Scientist: The target is a DUF7344 domain-containing protein from Haladaptatus. Where does our antibody Fv sit on it?

Colleague: Across a helical surface that includes S32, Y33, A36, C50, E53, R104 and A111, and an acidic loop bearing D38 and D39. The structures and outcomes here all come from models, and none has been checked by experiment.

Scientist: The target sequence is: MTNSPNVSDDTTAQLDQIFDILAHNHRRHALSYLIARDDGVASITELLECVGESAPDGVTGDTDSESTKNLQLSLTHIHLPKMDAAGIIDYDTRSETAHYHETRRLEQYLALAEKIGVQG

The starting antibody is: VH: EVQLVESGAEVKKPGASVKVSCKASGYTFSYYAIHWVRQAPGQRLEWMGWIATELDYTKYSQKFQDRVTITRDTSASTAYMELSSLRSEDTAIYYCARTKTRSLFITFFVGARALHYWGQGTLVTVSS VL: QSALTQPASVSGSPGQSITISCTGTSSKSVSFVFVSWFQQHPGKAPKLMLYDAKRRASGVSSRFSGSKSGNTASLTISGLQAEDEADYYCSSPGSDTPRVFGGGTKLTVL

Structure prediction before any mutation:
């Protein structure tokens, strides 16, 4: 068994991993926010606010506190750990921060999804 | 030395179109988005749109989307903003601007990146 | 309604500190993470002074500092100098357009 992956196999595995990460809107929003930050760093509080309020669909009003708690739980226990395990971010649970690692292909796919009208 | 050099002042009649160029130098043109911002005399700055130059992907302000077209010519390191159906209230200085970090096109936060580098501005006067 | 409100003018004497406010209409703080501040002298293009609320742009003096609290961002200029006399604009992501600018504040140095 070789640990020297041929280019084709690494590309396919990385692509599948990127699509898995991008398959959820909350992960796409969190990554979009992180990518927008100059240093690629955000606190969990900032990510929660972004994901909970940055949907541009115009639904405004009081944030449902139960929905906010559910979002916080899924972000901290599911989404951030998943992105960390994929190597897309470093998620530091002690400092409650996330640090995005530049992933050119992921950014291209986010942009292409928007260009072809995934949002409408 | 990052530089953005815009085309010269223009005088137009109502109903005409104008196309302002923004020639970039001192960096790899395709790596960075170009934004267009205008300022009518004595008024605030107003964002018009941007282009992610690598992908030829554009986004326009809702106010201008029916009249503005932003393009680029990568071989000339030049971006263009064309505004059609000009009115007297389109009299303004038109600026191109660039972010400092490498642009990639995320429309959720396309406006989040700061505009570190600016062209000198192009005065467009629309009068009958 | 304007998305960003600034005072029309502020003034100060050399050596003093002044603060320019920028108040938005949104109650959420996420848009104010991305507040930028521009200085504009007459006949010149805007110059970025601060971005991401409090980060100084390259070559900008440490006399310029920024903060945010709730739906208000602030630019503070300490050790005021004659060259600081200019118009100052805040800017943030907007709800109807990706970026909005405040109406501007004329700073006069007496």

Numbering is sequential along each chain. Antibody residues are marked heavy or light, and the rest are the target's. What does the first trial, heavy L104D + heavy F109L in CDR-H3, do?

Colleague: Predicted binding is essentially unchanged, so the starting design remains the running best. Heavy L104 packs against E107, whereas aspartate puts a like charge beside it. Heavy 109 moves from S32, Y33 and C50 to I35 and A36. The two effects may be small or may cancel.

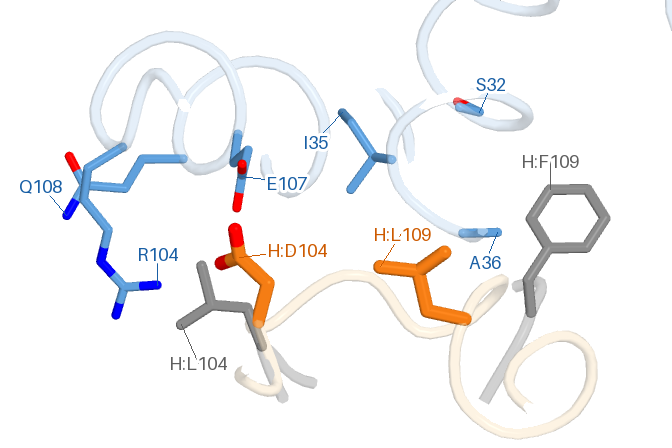
Heavy L104D + heavy F109L near target S32, I35, A36 and E107, with old side chains gray, new ones orange and target residues blue. In every panel, a dashed line is a polar contact in that particular model; the discussion ignores those that don't recur across predictions.

Scientist: What about light V30M, in CDR-L1?

Colleague: It is predicted to bind about as well and is not kept. Methionine retains valine's contact with E53, adds a backbone hydrogen bond there and reaches C50. But the pose shifts and the heavy chain loses contacts with R104, E107 and K115, perhaps offsetting the gain.

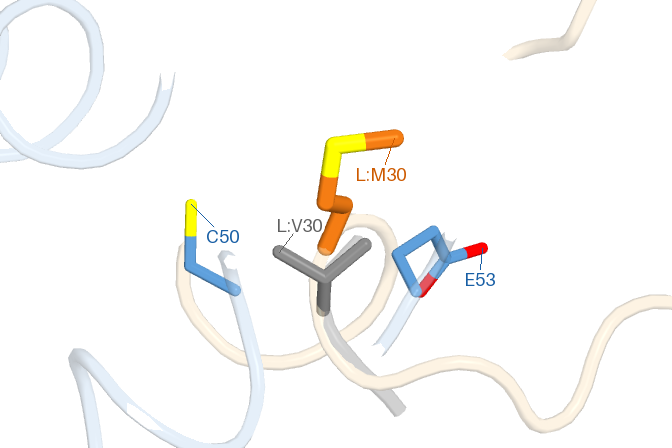
Light V30M with target C50 and E53.

Scientist: And light V33H, in the same loop?

Colleague: Predicted binding is greatly improved, making this the running best. Valine only grazes Y33. Histidine lies against Y33, E46 and E49, and hydrogen-bonds to Y33 and E49. A polar ring seems well suited to a spot where an aromatic residue meets acidic ones.

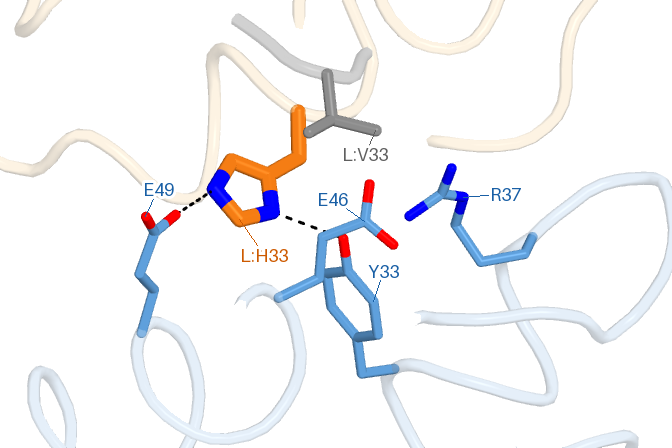
Light V33H with target Y33, E46 and E49.

Scientist: How does heavy E54G + heavy L104Y compare with that?

Colleague: Predicted binding is about the same, and neither substitution is kept. Glycine gives up the CDR-H2 salt bridge to R104, while tyrosine rests on R104 instead of leucine's partner, E107. Either the bridge matters little or the ring compensates.

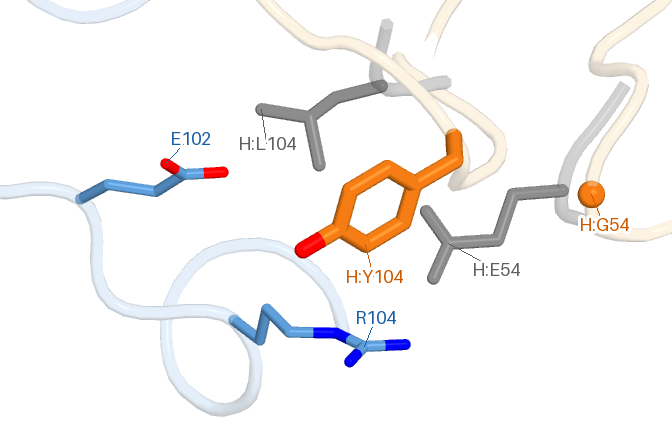
Heavy E54G + heavy L104Y with target E102 and R104.

Scientist: What comes of light V30F + light Y51H?

Colleague: The pair is predicted to bind more tightly and joins the running best. Light V30 by now touches Y33, C50 and E53, while phenylalanine covers S32, Y33 and C50. In the framework, histidine meets D38 just as tyrosine does. The pose shifts, adding CDR-H3 contacts with I35 and A36 but losing the hydrogen bond from light H33 to Y33. Broader packing may explain the gain, though neither substitution can take the credit alone.

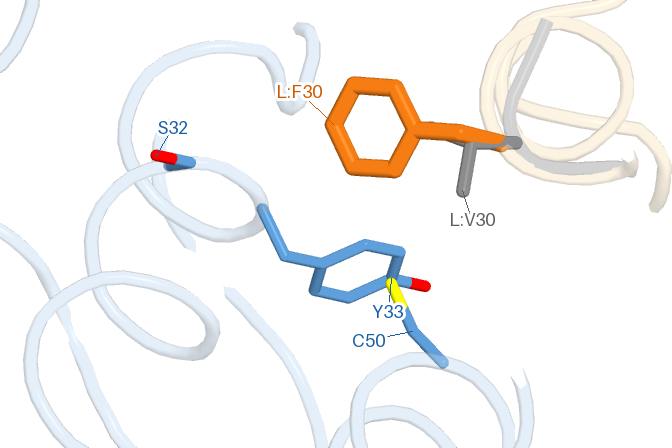
Light V30F with target S32, Y33 and C50.

Scientist: What happens with light R55A, in CDR-L2?

Colleague: Predicted binding is reduced, so arginine stays. It forms salt bridges with D39 and E46, despite lying near the positive R37. Alanine makes no lasting contact, and the pose moves. The bridges apparently outweigh the repulsion.

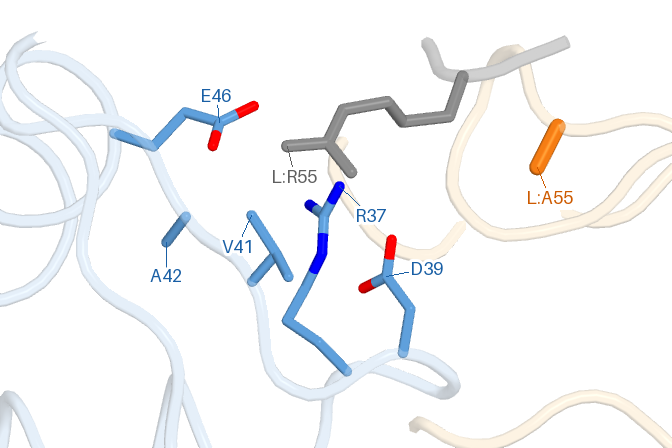
Light R55A with target R37, D39 and E46.

Scientist: And heavy R113K, in CDR-H3?

Colleague: This is predicted to bind better and becomes the running best. Both side chains hydrogen-bond to the backbone of I35 and R37. Lysine drops arginine's contact with D38, and elsewhere heavy L104 gains one with R104. The smaller charged tip may fit more easily, but the contacts offer no clear explanation.

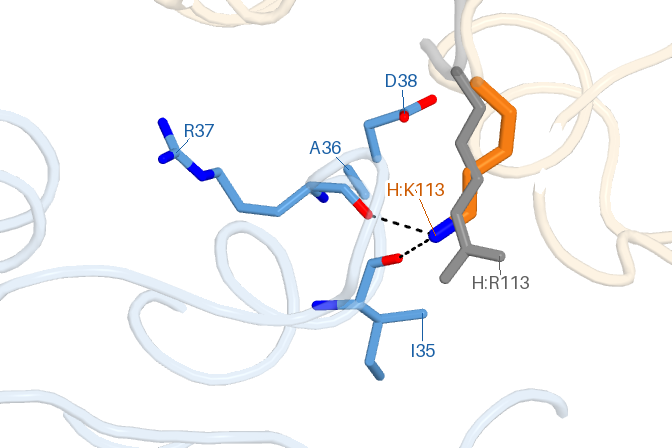
Heavy R113K with target I35, R37 and D38.

Scientist: How does heavy F109Y + light R55T fare?

Colleague: It is predicted to bind much more weakly, and is set aside. Heavy F109 sits on S32, I35 and A36, and tyrosine trades I35 for Y33 in a shifted pose. Threonine loses the salt bridge from light R55 to E46. That echoes the alanine trial, although the tyrosine may add its own cost.

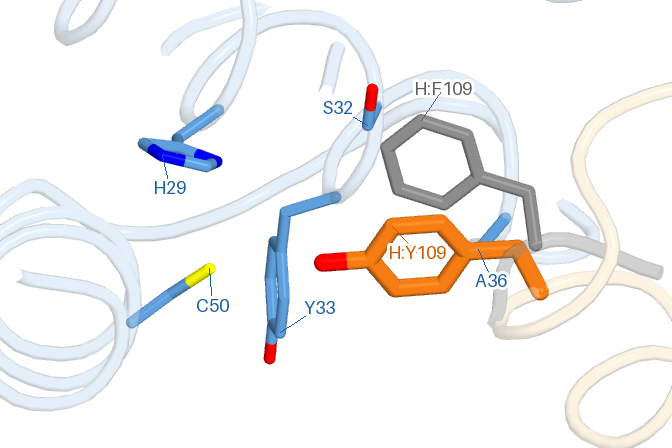
Heavy F109Y with target S32, Y33 and A36.

Scientist: What about heavy F109S + light H33R?

Colleague: Predicted binding is sharply reduced, so both are dropped. Serine keeps only A36 of phenylalanine's partners. Arginine turns histidine's hydrogen bond with E53 into a salt bridge but leaves E49, and light F30 comes off S32 and Y33. Lost packing is a plausible cause, though the blame cannot be divided.

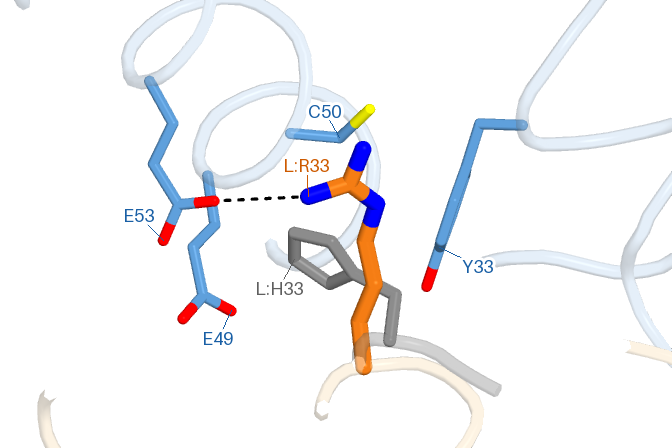
Light H33R with target Y33, E49, C50 and E53.

Scientist: What does light H51R do?

Colleague: It leaves predicted binding roughly unchanged, and histidine stays. Arginine keeps the D38 contact and adds salt bridges to D38 and D39, but also approaches R37. That repulsion, or the cost of stripping water from the charges, may cancel the benefit.

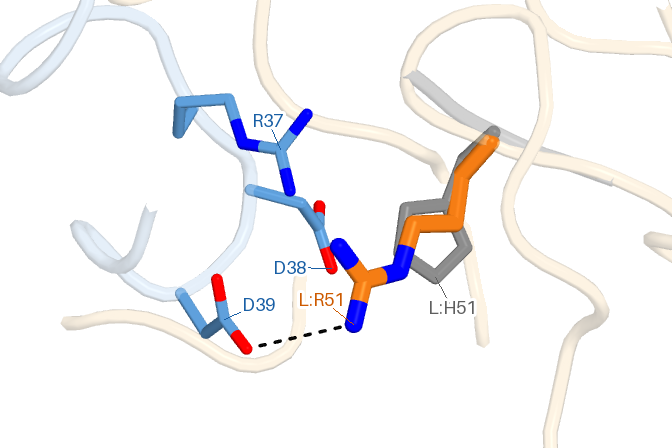
Light H51R with target R37, D38 and D39.

Scientist: And light F34Y + light A57P?

Colleague: The pair is predicted to bind far worse and is not carried forward. Light F34, in CDR-L1, rests on Y33, A36 and R37, and tyrosine loses R37. The pose shifts, and light F30 leaves S32, Y33 and C50. Light 57 has no persistent target contact either way, but proline could act by reshaping CDR-L2.

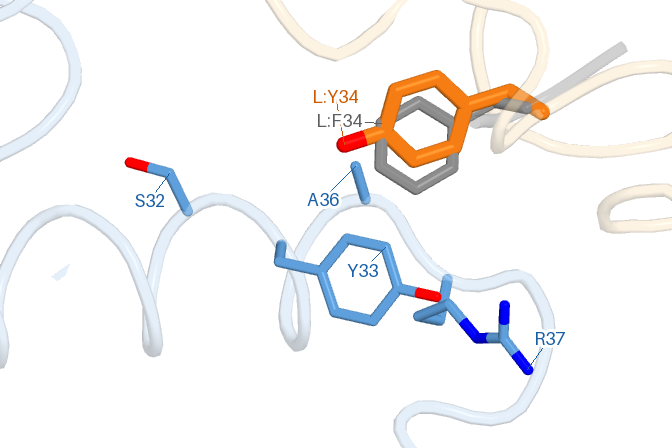
Light F34Y with target Y33, A36 and R37.

Scientist: What of heavy F109L + light F34Y?

Colleague: Predicted binding is greatly reduced, and the running best stands. Leucine holds S32 and I35 but loses A36. Tyrosine keeps phenylalanine's partners, yet hydrogen bonds from heavy K113 to R37 and heavy A114 to D38 disappear. Both pairs containing light F34Y do badly, while heavy F109L was tolerated in an earlier pair and pose. That casts suspicion on the added hydroxyl without isolating it.

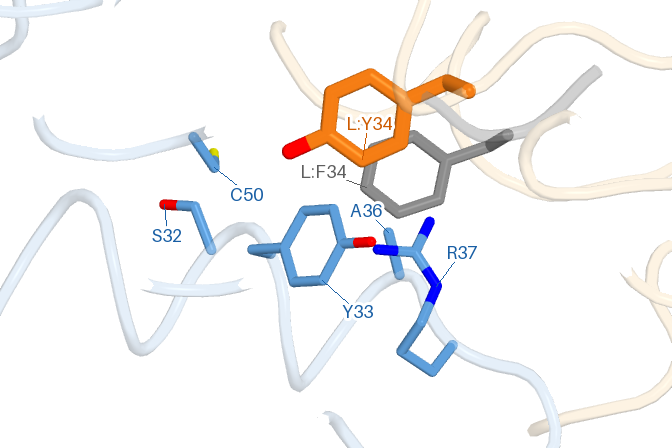
Light F34Y with target S32, Y33, A36 and R37.

Scientist: How about light F30G?

Colleague: It is predicted to bind more weakly, so phenylalanine remains. Glycine gives up the packing on S32, Y33 and C50, and light S29 and light K68 lose their bonds to E53. The ring probably both covers this patch and steadies its neighbours.

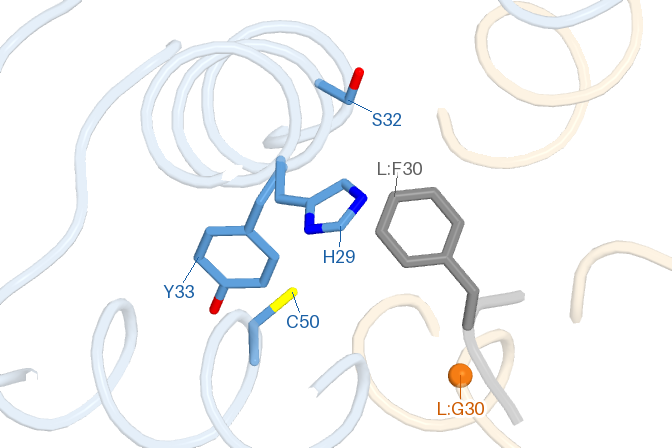
Light F30G with target S32, Y33 and C50.

Scientist: And heavy A114L, in CDR-H3?

Colleague: Predicted binding is much reduced, and alanine is retained. Its backbone hydrogen-bonds to D38, whereas leucine merely presses against that residue. The pose shifts, and heavy H116 and light D52 also lose contact with D38. The bulk seems to crowd a close polar fit.

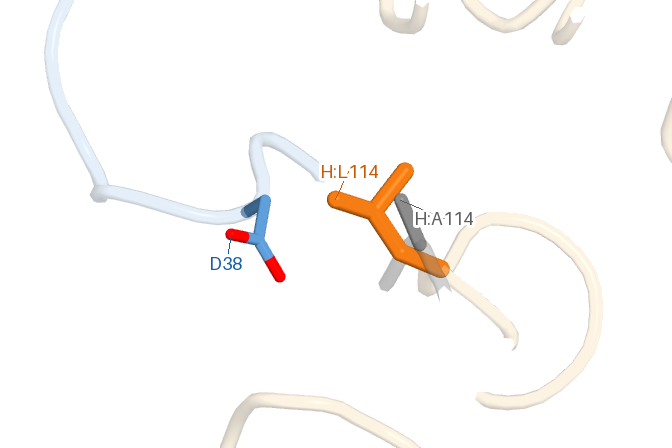
Heavy A114L with target D38.

Scientist: What does light D52E, in CDR-L2, do?

Colleague: It is predicted to bind worse and is not kept. Aspartate nestles against R37 and D38 and hydrogen-bonds to the D38 backbone. Glutamate preserves that bond and gains a salt bridge with R37, but brings its charge near D38, and heavy A114 loses its bond there. The extra length appears to disturb the fit.

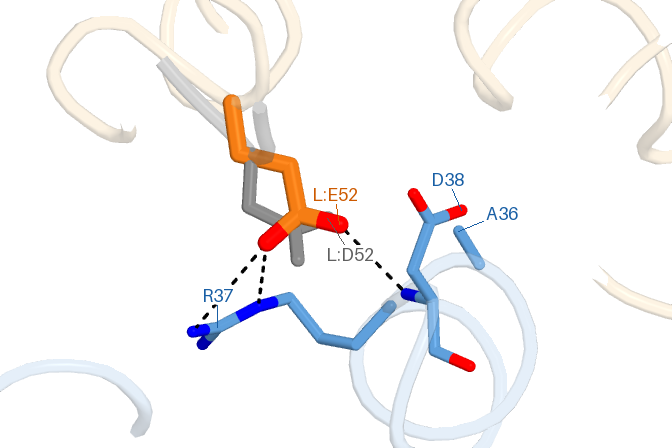
Light D52E with target R37 and D38.

Scientist: And light D52S?

Colleague: This one is predicted to bind far more weakly, so aspartate stays. Serine still touches R37 but loses both the packing and the hydrogen bond at D38. Together with glutamate, it suggests that this position needs a carboxylate with aspartate's reach.

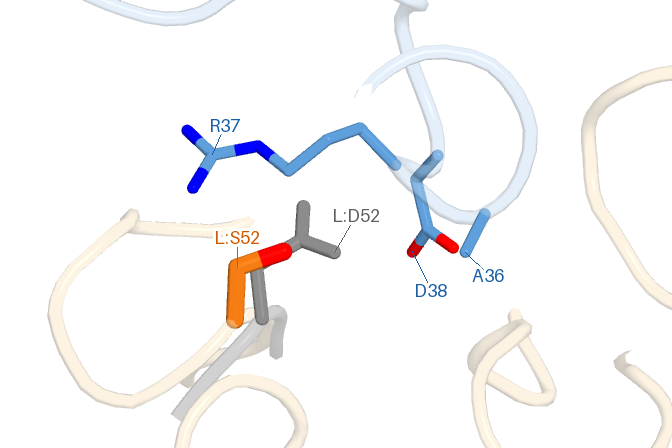
Light D52S with target R37 and D38.

Scientist: Which design is best overall?

Colleague: The one carrying heavy R113K + light V30F + light V33H + light Y51H. It is predicted to bind far better than the start, and its modelled interface is confident.

Its sequence is: VH: EVQLVESGAEVKKPGASVKVSCKASGYTFSYYAIHWVRQAPGQRLEWMGWIATELDYTKYSQKFQDRVTITRDTSASTAYMELSSLRSEDTAIYYCARTKTRSLFITFFVGAKALHYWGQGTLVTVSS VL: QSALTQPASVSGSPGQSITISCTGTSSKSFSFHFVSWFQQHPGKAPKLMLHDAKRRASGVSSRFSGSKSGNTASLTISGLQAEDEADYYCSSPGSDTPRVFGGGTKLTVL

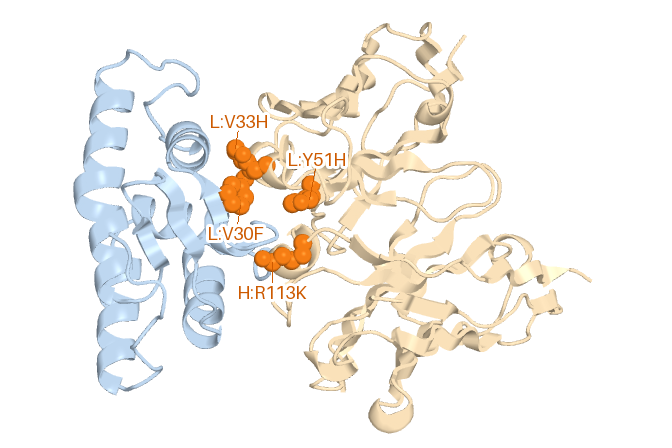
The whole final complex, with the target pale blue, the antibody pale orange and side chains that differ from the start as orange spheres.

Scientist: So what does this target want from a binder?

Colleague: The predictions favor rings over the helical patch from S32 to A36 and nearby C50. That means phenylalanine at light 30 and probably at light 34 and heavy 109, though those two were only varied in pairs. At light 33 they favor histidine, which can both pack on Y33 and hydrogen-bond to a neighbouring glutamate.

Around R37 and D38, they favor a precise polar fit, with lysine at heavy 113, a small alanine at heavy 114 and aspartate at light 52, plus arginine at light 55 to reach E46. Heavy 54, heavy 104 and light 51 look more tolerant.

They argue against crowding D38, lengthening or shortening light D52, stripping the side chain from light 30 or light 55 and, tentatively, adding a hydroxyl at light 34. Even on this acidic surface, an extra salt bridge does not by itself ensure better predicted binding.